# Substitutions in a minibinder against a bacterial acyltransferase

The target was a bacterial acyltransferase.

Target sequence: MVLGDNFAVHTSIKIICFNNIIFGKNVLIGWEVFIMDTAFHSIVDKKTGEDVGEVSAPIIIGDNCWIGSKVDILKGARLPNNCIVGFGSLLTKDYGFPEYCVVAGNPPKVIKMGVYRDPER

Starting minibinder: MSRLTRSLFRDGLRVTPDPVDIDLEPGEIVEGADEDGDPALFEIVSIEVRDNPETGAKEVEIRSRLVERR

All structures and binding outcomes described here were computed by prediction rather than measured.

## 1. R10G

R10G scored level with the starting design and was not kept. This binder loop position hydrogen-bonded to target Asn26 through its backbone, which glycine could do equally well. Binder Leu8 and Phe9 lost backbone bonds to target Asn26 and Val27, while binder Ala33 gained one to target Ile29.

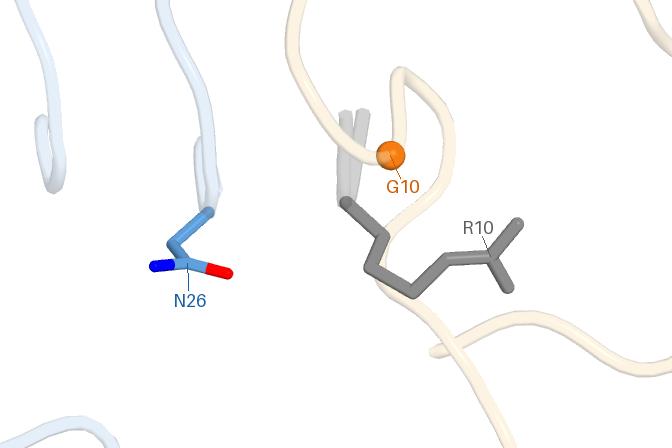
R10G beside target Asn26, with the old side chain in gray, the new in orange and the target in blue. Here and below, any dashes link polar atoms that lie close in one sampled model; some don't hold up in repeat predictions, and the text doesn't count them.

## 2. E35H/G37R/T55E

E35H/G37R/T55E scored far below the starting design, and the binder could not be placed reliably. Binder Glu35 had only grazed target Val9 and Trp31, Gly37 had lacked a stable contact, and Thr55 had rested on target Phe40. A charge against that aromatic ring may have been costly, but no substitution was isolated.

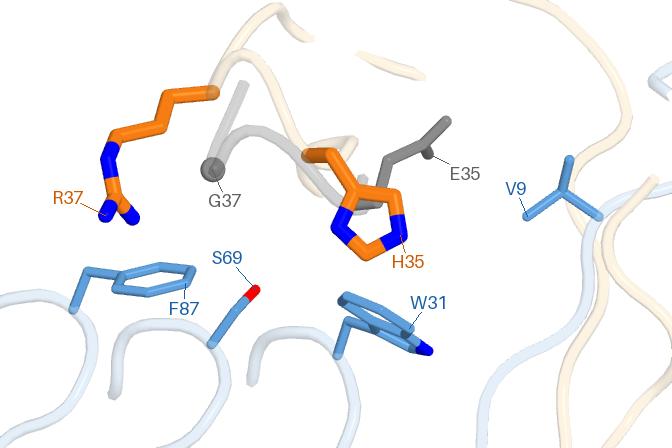
E35H and G37R overlaid on the earlier pose, with target Val9, Trp31, Ser69 and Phe87.

## 3. V60Y

V60Y was predicted to destabilize the complex. Like valine, tyrosine on the binder's fifth strand kept both backbone pairing and packing with target Ile15. However, binder Leu8 and Phe9 lost their backbone bonds to target Val27, and binder Arg14 left target Ile22. The larger ring may have disturbed the binder's seating.

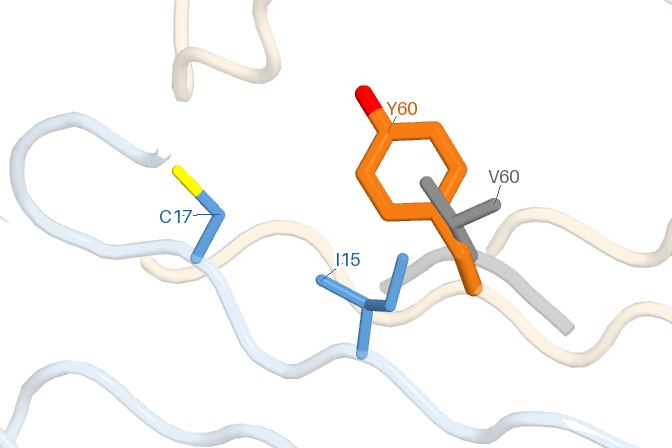
V60Y with target Ile15 and Cys17.

## 4. D34E/E61D

D34E/E61D was inferior by the score and yielded no dependable binding mode. Binder Asp34 had lightly touched target Trp31, and Glu61 had brushed target Ser12 and Ile13. Both substitutions preserved charge, and these marginal contacts did not explain the decline.

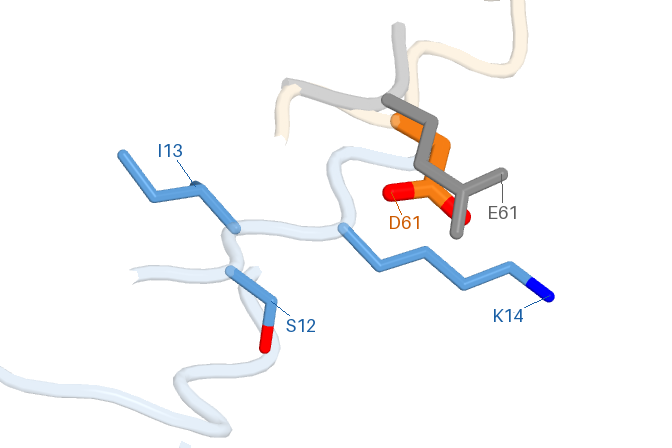
E61D with target Ser12, Ile13 and Lys14.

## 5. V15H/A33Y/K58V

V15H/A33Y/K58V scored below the starting design, with its placement uncertain. Binder Val15 had packed against target Ile15 and Cys17 while pairing with the Ile21 backbone. Binder Ala33 had skimmed target Trp31 and Ser69, and Lys58 had bonded to the target Cys17 backbone. Polar histidine perhaps suited the hydrophobic site poorly, though any of the substitutions could have contributed.

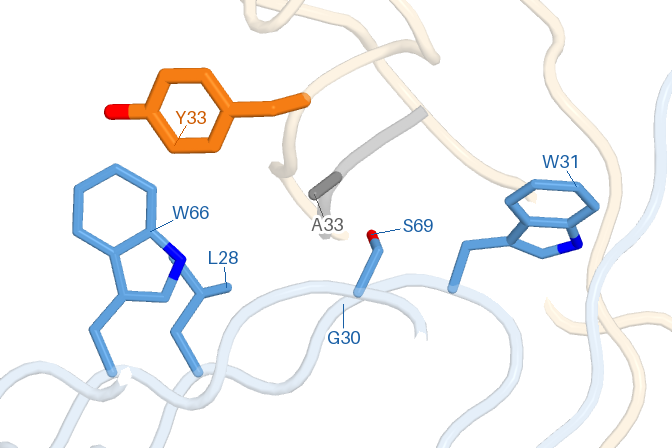
A33Y overlaid on the earlier pose, with target Leu28, Gly30, Trp31, Trp66 and Ser69.

## 6. G32S

G32S was predicted to stabilize the complex and became the best design so far. Glycine, on the binder's third strand, had scarcely reached target Leu28. Serine hydrogen-bonded to the target Ile29 backbone and to Trp31, against which it also packed. A small hydroxyl-bearing side chain apparently suited this target loop, outweighing the loss of binder Ala57's contact with target Phe18.

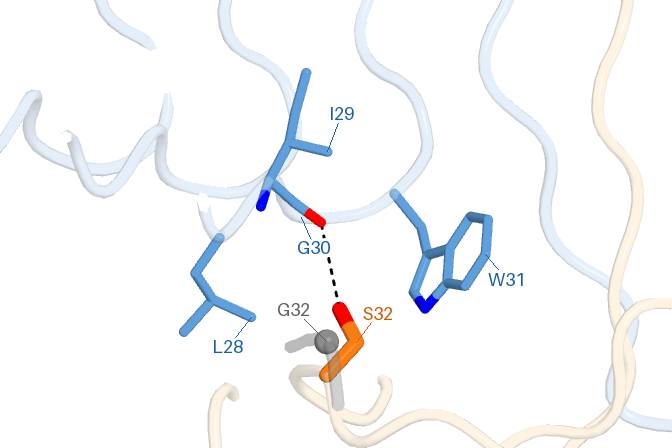
G32S with target Leu28, Ile29, Gly30 and Trp31.

## 7. L66T

L66T scored far below the best design so far, leaving no reliable pose. Leucine, on the binder's fifth strand, had packed against target Asn6 and Val9 and paired with the Val9 backbone. In this background, the shorter, more polar threonine may have failed to secure that end of the strand.

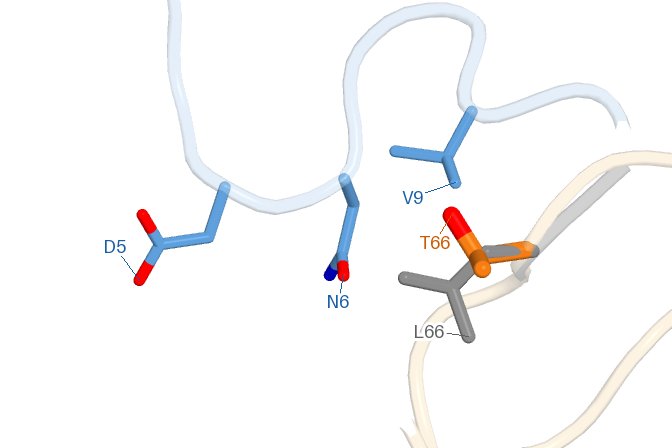
L66T overlaid on the earlier pose, with target Asp5, Asn6 and Val9.

## 8. P17N/V60N

P17N/V60N was predicted to destabilize the complex severely, and its docking was uncertain. Binder Pro17 had lain against target Phe18, while Val60 had packed and paired with target Ile15. Each substitution offered a polar amide to a hydrophobic partner, a plausible penalty that could not be apportioned between them.

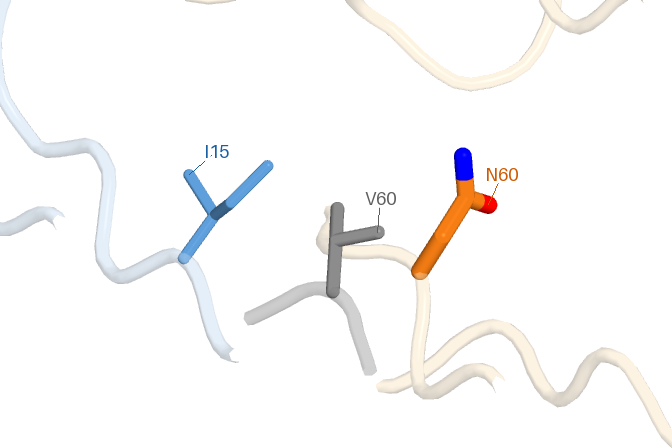
V60N overlaid on the earlier pose, with target Ile15.

## 9. L13H/P17T/E31D

L13H/P17T/E31D was markedly inferior by the score and had no convincing placement. Binder Leu13 had engaged target Phe23 through both backbone and side chain, Pro17 had covered target Phe18, and Glu31 had just reached target Leu28. More polar residues facing the phenylalanines were a likely, though unisolated, cause.

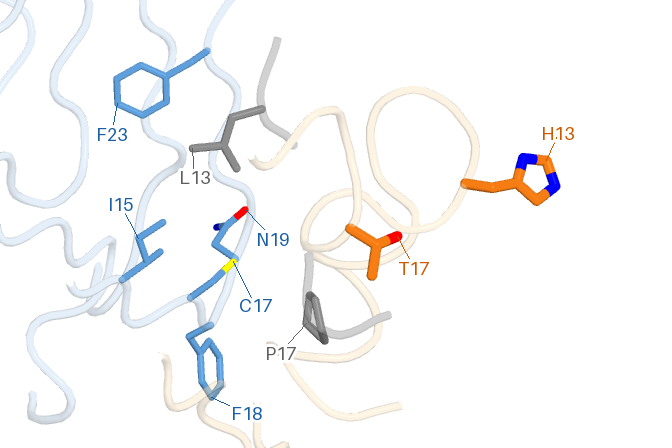
L13H and P17T overlaid on the earlier pose, with target Ile15, Cys17, Phe18, Asn19 and Phe23.

## 10. S7A/R10G/A33L

S7A/R10G/A33L scored above the best design so far and replaced it. Binder position 7 exchanged contact with target Asn26 and a hydrogen bond to Arg117 for packing on Leu28. Binder Gly10 retained the backbone bond to target Asn26. Where Ala33 had made only glancing contacts, binder Leu33 packed against target Leu28, Gly30, Trp66 and Gly68.

Elsewhere, binder Ile62 reached target Trp31 and binder Val45 reached target His10, although binder Leu8, Phe9 and Thr16 each gave up a contact. Added hydrophobic burial probably helped. R10G alone had been neutral earlier, but the roles of S7A and A33L were not separated.

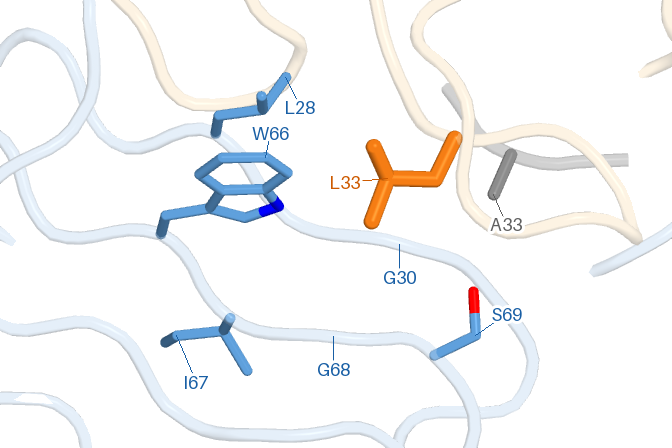
A33L with target Leu28, Gly30, Trp66, Ile67, Gly68 and Ser69.

## 11. G10D/G12N/P17N

G10D/G12N/P17N scored far below the best design so far. None of the new loop residues held a lasting contact. Binder position 10 lost its backbone bond to target Asn26, position 12 its light touch on target Phe23, Gly24 and Lys25, and position 17 its packing on target Cys17 and Phe18. Binder Ala7 and Leu8 also lost packing, and new contacts on the fifth strand evidently did not compensate.

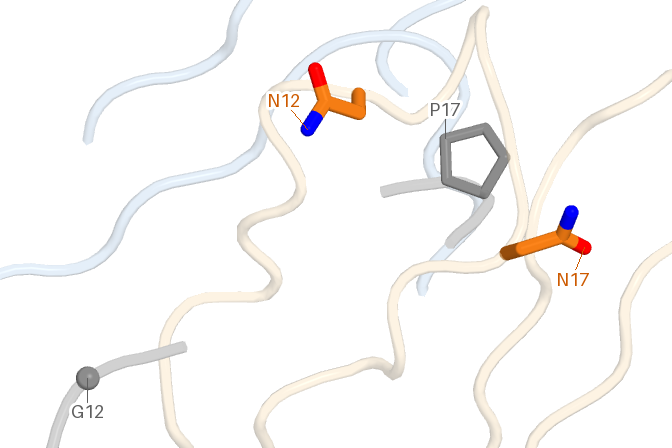
P17N and G12N with the old binder overlaid on the new pose and no target residue near enough to draw.

## 12. T16N/F42M

T16N/F42M was inferior by the score. Binder Asn16 packed on target Cys17 and hydrogen-bonded to its backbone, where threonine had made only faint contact. Binder Met42 met target Trp31, as phenylalanine had. However, binder Ala7, Pro17 and Ser32 lost packing on target Leu28, Phe18 and Trp31, respectively, which may have outweighed the added hydrogen bonding.

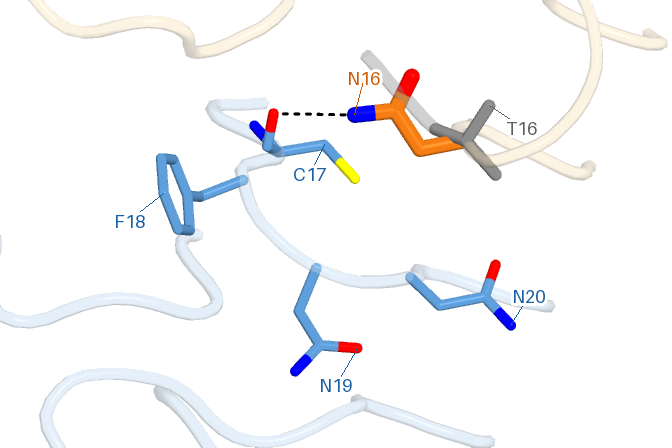
T16N with target Cys17, Phe18, Asn19 and Asn20.

## 13. P19G/P39V

P19G/P39V was superior by the score and was carried forward. Binder position 19 stayed clear of the target, and Val39 only brushed target Leu28, while binder Val45 and Glu61 lost packing on target His10 and Ser12. The contacts did not explain the gain. Both positions lay in binder strands, so removing prolines, which cannot donate backbone hydrogen bonds, may have helped the fold.

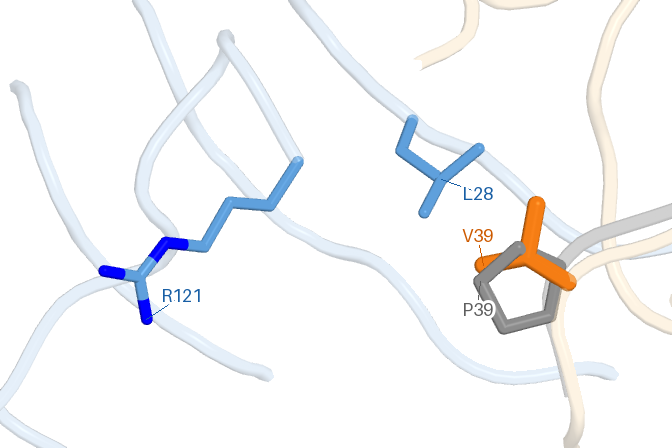
P39V with target Leu28 and Arg121.

## 14. E31G

E31G left the predicted stability essentially unchanged and was not adopted. Either residue on the binder's third strand merely grazed target Leu28, suggesting that the glutamate contributed little. Binder Val45 and Arg63 gained contacts with target His10, without evident benefit.

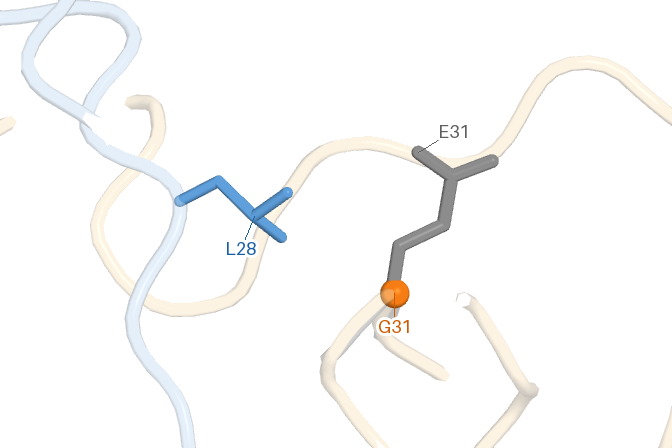
E31G with target Leu28.

## 15. L66E

L66E scored about the same as the best design so far, which was retained. Neither leucine nor glutamate at binder position 66 engaged the target consistently in this background. The contrast with L66T probably reflected the changed context, since leucine no longer had packing on target Val9 to lose.

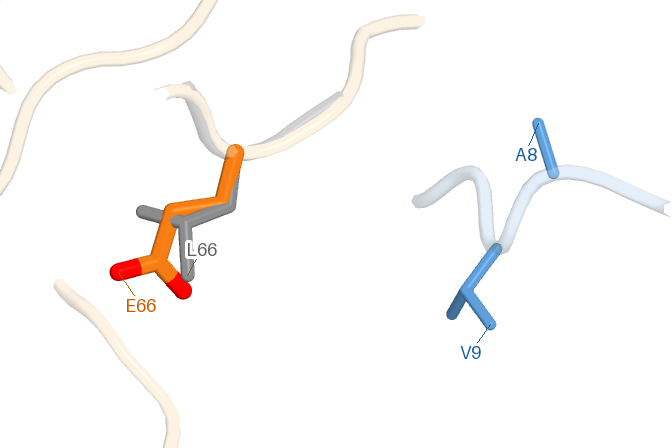
L66E with target Ala8 and Val9.

## 16. R65E

R65E was neither superior nor inferior by the score and was set aside. Arginine on the binder's fifth strand had skirted target Ala8 and His10, whereas glutamate packed against His10 and hydrogen-bonded to it. Binder Phe42 meanwhile lost contact with target Thr11, possibly cancelling any benefit.

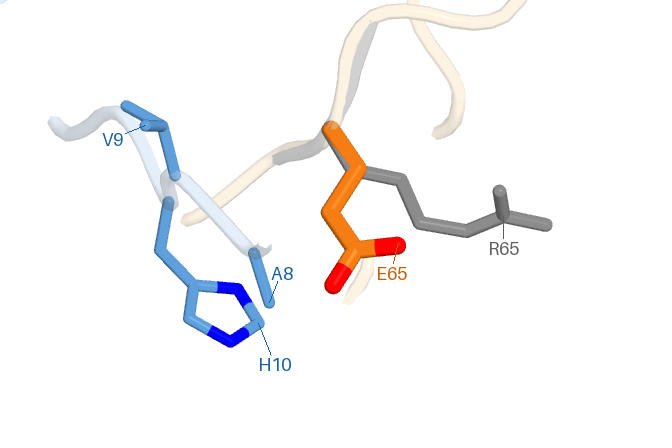
R65E with target Ala8, Val9 and His10.

## 17. F9W/E59Q/I62V

F9W/E59Q/I62V was predicted to destabilize the complex substantially. Binder Trp9 kept phenylalanine's packing on target Ile13, Val27 and Ile29, but lost Phe23, and its backbone bond moved from Val27 to Asn26. Binder Gln59 and Val62 reproduced their predecessors' contacts. Binder Ala7 and Phe42 lost packing, while binder Arg3 gained a salt bridge to target Glu120. The indole may have been too large for the hydrophobic site, although F9W was not tested alone.

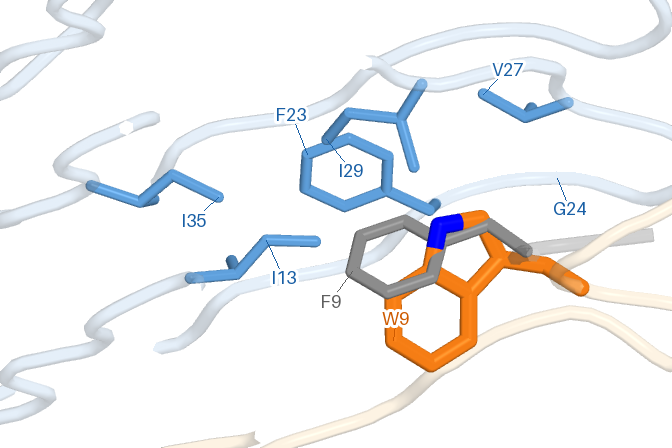
F9W with target Ile13, Phe23, Gly24, Val27, Ile29 and Ile35.

## Final design and target preferences

The best design overall was candidate 13, carrying S7A/R10G/P19G/G32S/A33L/P39V. It scored far above the starting design, with a confidently predicted interface.

Final sequence: MSRLTRALFGDGLRVTPDGVDIDLEPGEIVESLDEDGDVALFEIVSIEVRDNPETGAKEVEIRSRLVERR

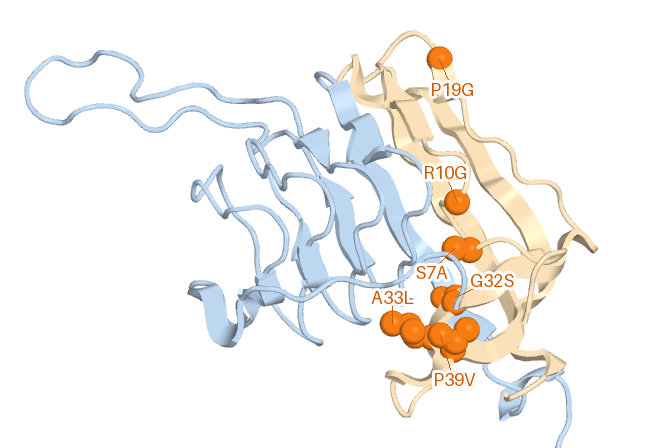
The final complex, with the target in pale blue, the binder in pale orange and side chains differing from the start as orange spheres.

The predictions favored backbone pairing supported by closely fitted hydrophobic side chains. Binder residues 58, 60, 62 and 64 paired with target Cys17, Ile15, Ile13 and Thr11, while binder residues 9, 10, 13 and 15 paired with target Val27, Asn26, Phe23 and Ile21. The preferred designs kept binder Phe9 among target Ile13, Phe23, Val27 and Ile29. They also kept compact nonpolar residues at binder positions 13, 15, 17 and 60, facing target Phe23, Cys17, Phe18 and Ile15.

Around target Trp31, the predictions favored a small hydrogen-bonding serine at binder position 32, the only improvement isolated to one substitution. Binder Leu8, Phe42 and Ile62 supplied hydrophobic packing on the same tryptophan, and Leu33 extended the interface to target Trp66.

The predictions disfavored tyrosine at binder position 60 and, within combined substitutions, tryptophan at 9 or polar residues at 13, 15, 17, 55 and 60. Binder position 66 was sensitive when it packed on target Val9 and tolerant when it did not. Extra contacts with target His10 brought no clear predicted gain.